Side-chain changes in a minibinder against a DUF6275 family protein

The target is a DUF6275 family protein from Eubacteriales.

Target sequence: MTEKNFFKLIKSTIVSYYNKNVNKTDNKIITEDDVYVVWSCKTLQNYKALASTTVPDGIYYEITHNGNKNETYFDVYERLENFVVQQIESED

Starting binder sequence: ESALERRLRELVEEIEELGKPYLYPPLERAVEEVIRSGDEEYMRQAIESLERYVRRLEEEASQ

All structures and binding outcomes described here are computed predictions, not measurements.

The first mutant changes the binder from R to Q at position 56, and on a quick pass this seems to hurt predicted binding. In helix 3, the arginine lies against target Y36 and hydrogen-bonds to the backbone of target D33. Glutamine keeps the ring contact but loses the bond, probably because it is too short. The starting design remains the baseline, the best design so far, on which each new mutant is built.

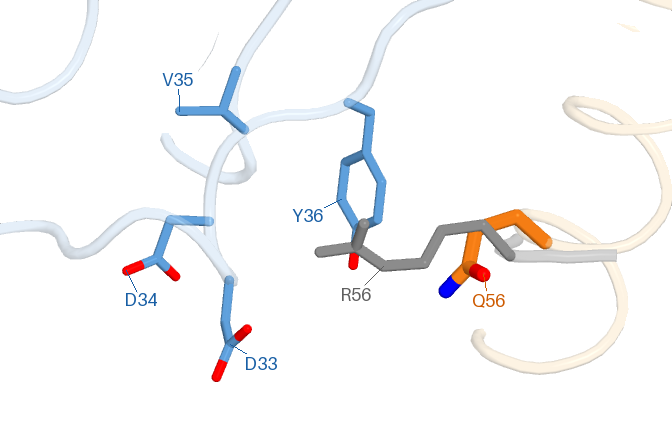
R to Q at position 56, with the old side chain in gray, the new one in orange, and target D33, D34, V35 and Y36 in blue. Only one of the repeated predictions is pictured each time, with dashes for its possible hydrogen bonds; the text follows the consensus of the predictions, so the two can differ.

With A to I at position 30, the modelled complex seems more tightly bound. This helix 2 alanine touches only target W39, whereas isoleucine also reaches target L50. The larger hydrocarbon side chain plausibly fills spare room on a hydrophobic patch. Elsewhere, binder Y42 meets target W39, and binder R56 loses its bond to target D33. The change enters the baseline.

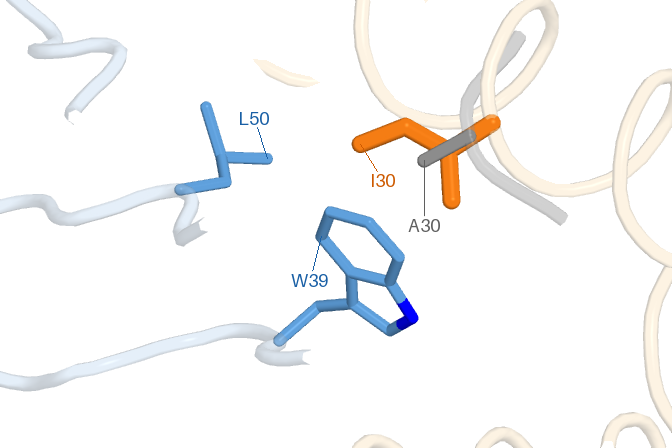
A to I at position 30, beside target W39 and L50.

The sequence containing R to K at position 29, Y to W at position 42 and S to E at position 49 is predicted to bind far more loosely. In the baseline, R29 on helix 2 forms a salt bridge with target E62, while Y42 and S49 on helix 3 rest against target W39. The mutant cannot be placed reliably on the target, so its contacts are unknown and no single change can be blamed. None is kept.

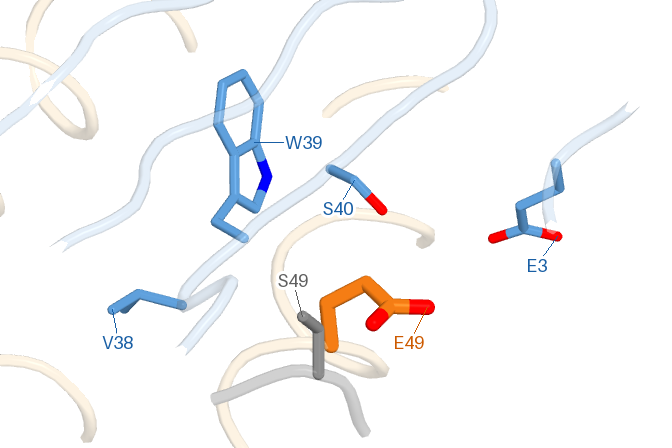
S to E at position 49, with target E3, V38, W39 and S40.

After R to W at position 56, the binder is expected to bind much as before. Tryptophan preserves the contact with target Y36 and adds one with target T54, to no evident benefit. The arginine has no backbone hydrogen bond to lose in this baseline, which may be why this replacement is tolerated when glutamine was not. Arginine stays.

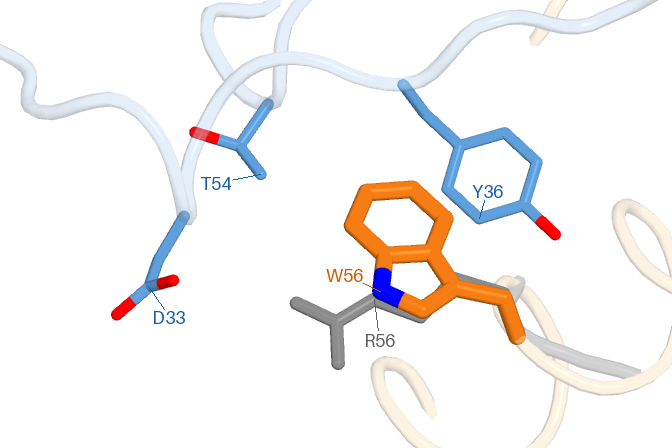
R to W at position 56, near target D33, Y36 and T54.

Judged against the baseline, R to Q at position 29 greatly diminishes predicted binding. Glutamine is shorter than arginine and uncharged, so it cannot form the salt bridge to target E62, and no dependable bound arrangement emerges. Because the change is made alone, it suggests that the charge pair helps hold helix 2 in place.

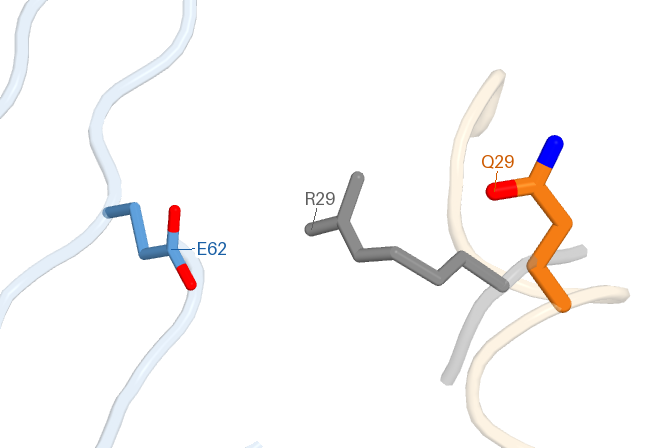
R to Q at position 29, with target E62.

The next mutant combines K to R at position 20, I to V at position 30 and L to I at position 50, a set that seems to hurt predicted binding. At loop position 20, a hydrogen bond moves from the backbone of target T53 to that of T54, and the arginine also touches target P56. Valine at position 30 no longer reaches target L50. The binder's own L50 only grazes target V38 and W39, and isoleucine there grazes V38 alone. Thinner hydrophobic packing may outweigh the new loop contact, though the effects are not separated. The baseline stands.

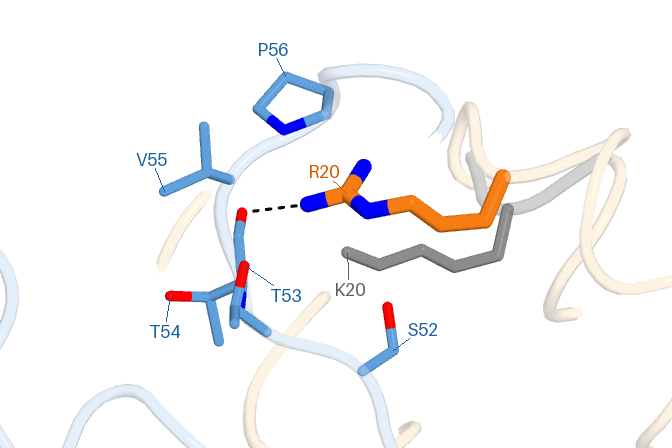
K to R at position 20, along target residues S52 to P56.

With P to L at position 26, the modelled complex seems much more loosely bound. The helix 2 proline sits against target L50 and Y60, while the leucine mutant has no trustworthy position on the target. One reading is that the compact proline ring fits a close approach between the proteins, where a longer side chain has no room.

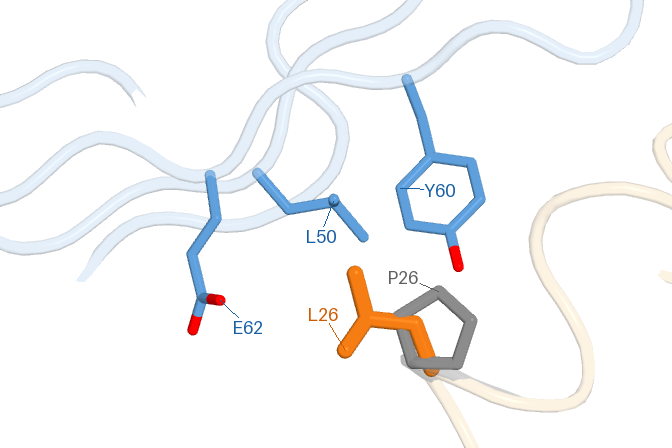
P to L at position 26, with target L50, Y60 and E62.

The sequence containing R to F at position 29 is predicted to bind more loosely. Phenylalanine gives up the salt bridge to target E62 and finds no lasting contact in exchange, as might be expected of a nonpolar ring facing a carboxylate. Binder Y22 gains target I59, and binder Y42 leaves target W39. The contacts do not show why the penalty is milder than with glutamine.

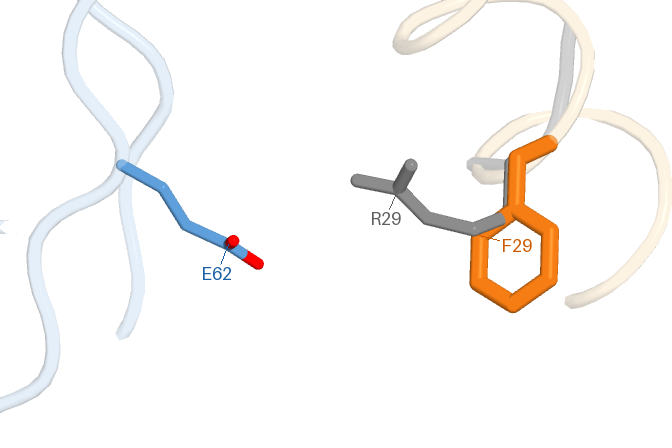
R to F at position 29, with target E62.

After I to H at position 30, the binder is expected to bind far more loosely. Histidine still touches target W39 but not target L50. Binder Y42 also loses W39, although binder Y22 picks up target Y60. A flat, polar ring appears poorly suited to a hydrophobic site that accepts a branched hydrocarbon, and isoleucine is retained.

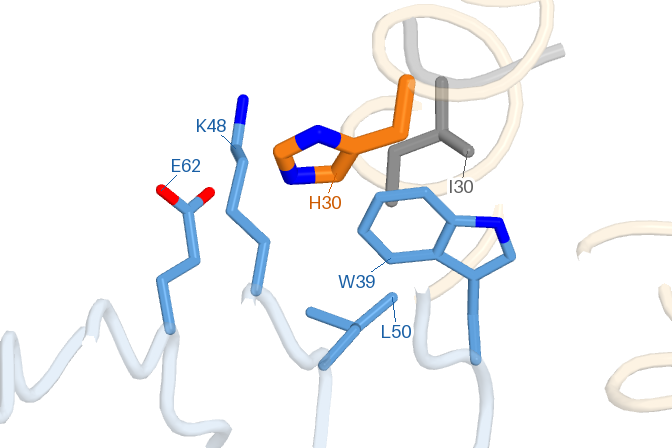
I to H at position 30, among target W39, K48, L50 and E62.

Against the baseline, P to A at position 26, R to Q at position 52 and E to A at position 60 together diminish predicted binding. Alanine at position 26 keeps proline's partners, target L50 and Y60, but neighboring binder L27 loses target V38. In helix 3, position 52 has no persistent contact before or after, and position 60 gives up a light touch on target Y36 and T54. Looser packing around positions 26 and 27 is a possible cause, but it is not isolated. All three changes are dropped.

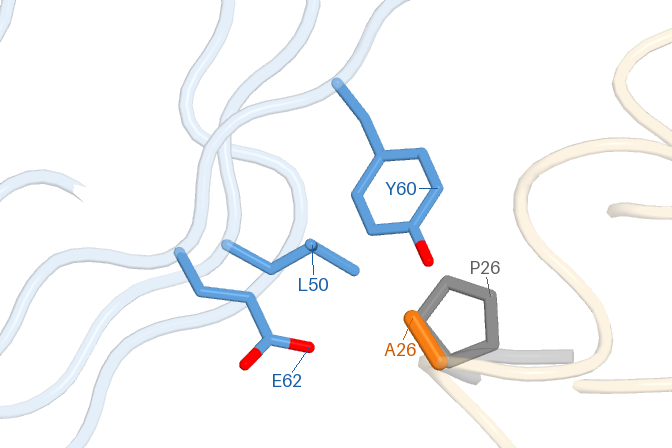
P to A at position 26, with target L50, Y60 and E62.

On a quick pass, A to S at position 46 seems to help predicted binding. The helix 3 alanine only brushes target W39, whereas serine hydrogen-bonds to it. Tryptophan is mostly hydrophobic, but its ring NH can donate a hydrogen bond, and a small hydroxyl may satisfy it without crowding. Binder Q45 also gains a bond to the backbone of target K42, and binder R52 a salt bridge to target E3. Serine joins I30 in the baseline.

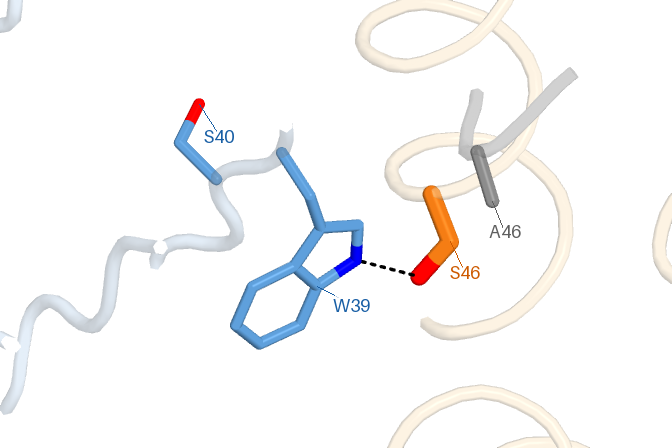
A to S at position 46, beside target W39 and S40.

With E to A at position 48, the modelled complex seems about as tightly bound. Neither side chain at this helix 3 position holds a contact with the target, which is consistent with the charge mattering little to recognition. The baseline keeps glutamate.

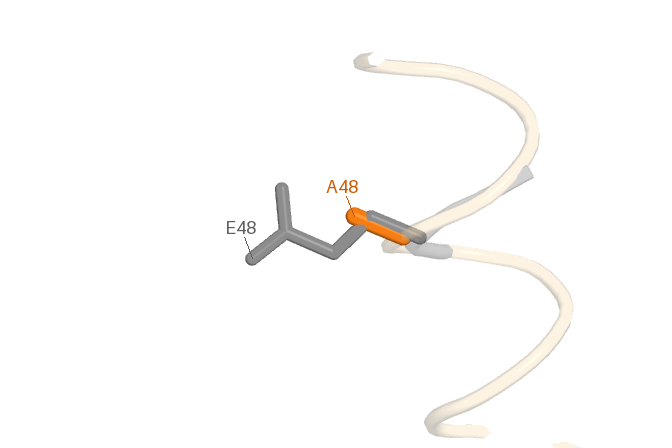
E to A at position 48, with no target residue near enough to be drawn.

The sequence containing Q to I at position 45 is predicted to bind more loosely. The helix 3 glutamine lies against target C41 and hydrogen-bonds to the backbone of target K42. Isoleucine keeps only the C41 contact. The likely cost is a bond lost with nothing gained elsewhere, and branching close to the helix backbone may also fit less well than a flexible chain.

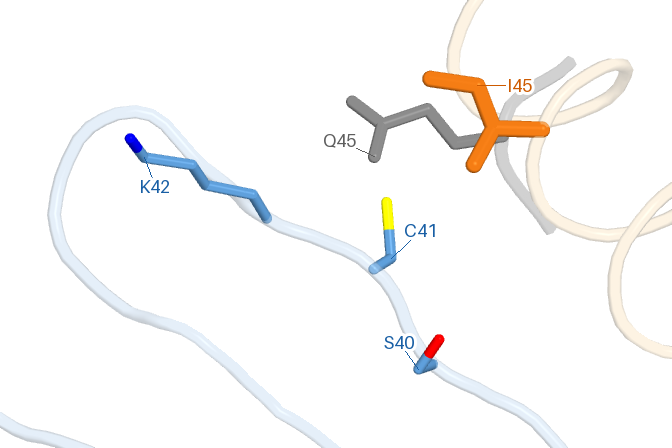
Q to I at position 45, with target S40, C41 and K42.

After Y to F at position 22, E to R at position 32 and Y to F at position 53, the binder is expected to bind more tightly. On helix 2, Y22 touches target G58 and R79, while F22 keeps G58 and trades R79 for target S52 and Y60. On helix 3, F53 covers target Y36 and V38 as the tyrosine does. Position 32, in helix 2, has no stable contact in either form.

The surroundings adjust too. Binder K20 and L57 meet target Y36, and binder R56 bonds to the backbone of target V35, while binder L23 loses target S52 and binder R52 loses its bridge to target E3. Removing the hydroxyls may let the rings settle more closely on the target, but no one change can take the credit. All three enter the baseline.

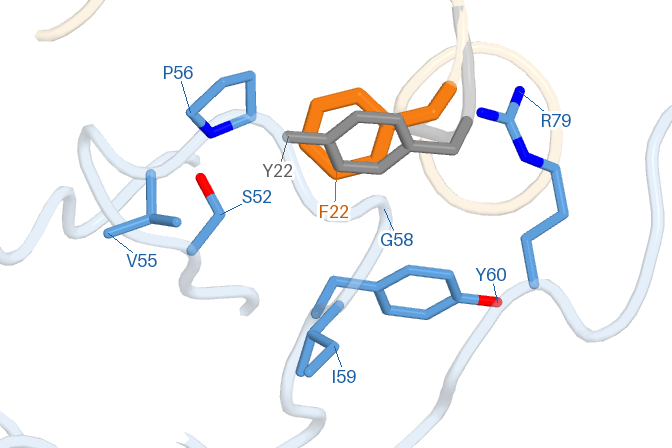
Y to F at position 22, with target residues including S52, G58, Y60 and R79.

Judged against this baseline, Q to M at position 45 makes little difference to predicted binding. Like isoleucine, methionine keeps target C41 and loses the backbone bond to target K42. Here, however, binder S49 gains a hydrogen bond to target S40 and binder R52 recovers its bridge to target E3. These gains, or the unbranched chain, may compensate, so the K42 bond appears dispensable. Glutamine stays.

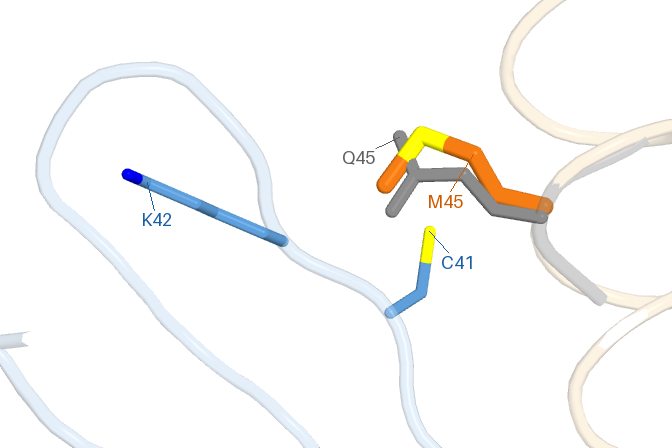
Q to M at position 45, beside target C41 and K42.

A quick look at L to Y at position 27 suggests that it badly hurts predicted binding. The helix 2 leucine nestles against target V38 and L50, but tyrosine only skims V38, and the binder shifts on the target. Binder K20, F22 and L23 lose target Y36, Y60 and V38, respectively. The long, rigid ring probably cannot fit the leucine's space and displaces its neighbors.

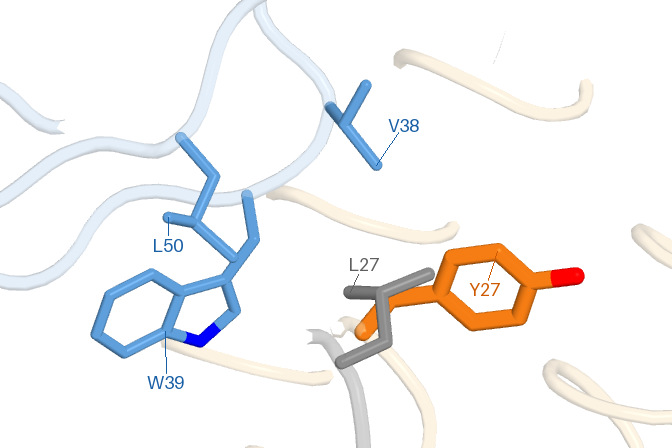
L to Y at position 27, with target V38, W39 and L50.

With R to I at position 29, the modelled complex seems much more loosely bound. Isoleucine has no charge to pair with target E62, and the binder's placement becomes uncertain. Together with the glutamine and phenylalanine mutants, this suggests that neither neutral polarity nor hydrophobic bulk substitutes for the salt bridge.

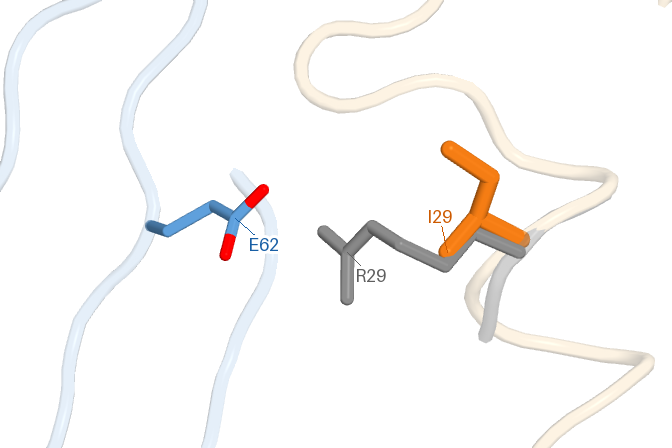
R to I at position 29, laid onto the baseline's pose, with target E62.

The sequence containing F to E at position 22, F to Q at position 53 and R to N at position 56 is predicted to bind far more loosely. E22 keeps target G58 but loses S52 and Y60, and Q53 keeps target V38 but loses Y36. N56 retains neither arginine's contact with target Y36 nor its bonds to the backbone of target D33 and V35. Binder L57 also leaves Y36. Renewed contacts of binder L23 with target S52 and binder R52 with target E3 do not make up the difference. Uncovering the target's tyrosines is a plausible cause, though each change's share is unknown.

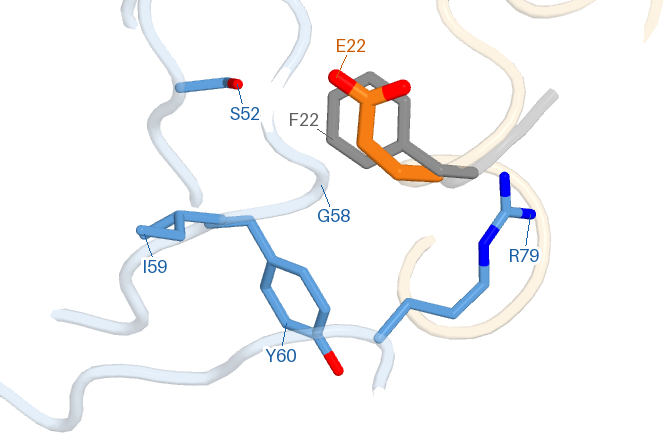
F to E at position 22, with target S52, G58, I59, Y60 and R79.

The best design overall carries Y to F at position 22, A to I at position 30, E to R at position 32, A to S at position 46 and Y to F at position 53. It is predicted to bind far better than the starting design, and its interface is modelled with confidence.

Final binder sequence: ESALERRLRELVEEIEELGKPFLYPPLERIVREVIRSGDEEYMRQSIESLERFVRRLEEEASQ

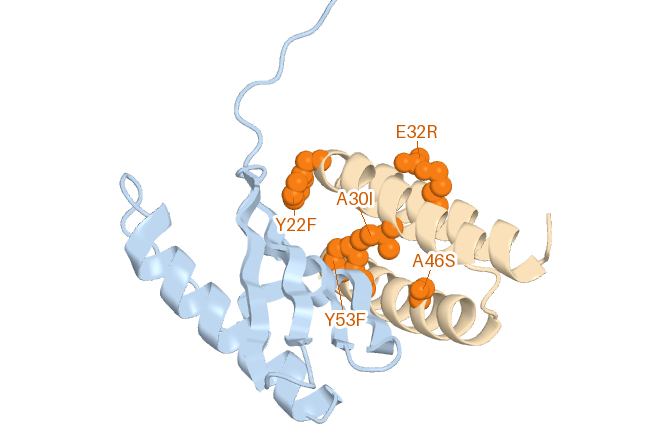
The whole final complex, with the target in pale blue, the binder in pale orange, and side chains that differ from the start as orange spheres.

The predictions favor a binder that covers target Y36, V38, W39, L50 and Y60 with closely fitted nonpolar side chains. On binder helix 2, this means compact proline at position 26, leucine at position 27 and isoleucine at position 30, supported by F22 and L23. Beside them, arginine at position 29 pairs with target E62, and every replacement tried alone weakens predicted binding.

On binder helix 3, the favored arrangement has a small hydroxyl at position 46 to bond with target W39, and a flexible glutamine or methionine at position 45 against target C41. An aromatic ring at position 53 covers target Y36 and V38, and a large residue at position 56 lies on Y36, with arginine also able to reach the target backbone. The gain from F22, R32 and F53 is known only as a group, and position 48 tolerates alanine.

The predictions argue against extra bulk at binder positions 26 and 27, a smaller or polar residue at position 30, loss of the charge at position 29, isoleucine at position 45, and smaller polar residues placed together at positions 22, 53 and 56.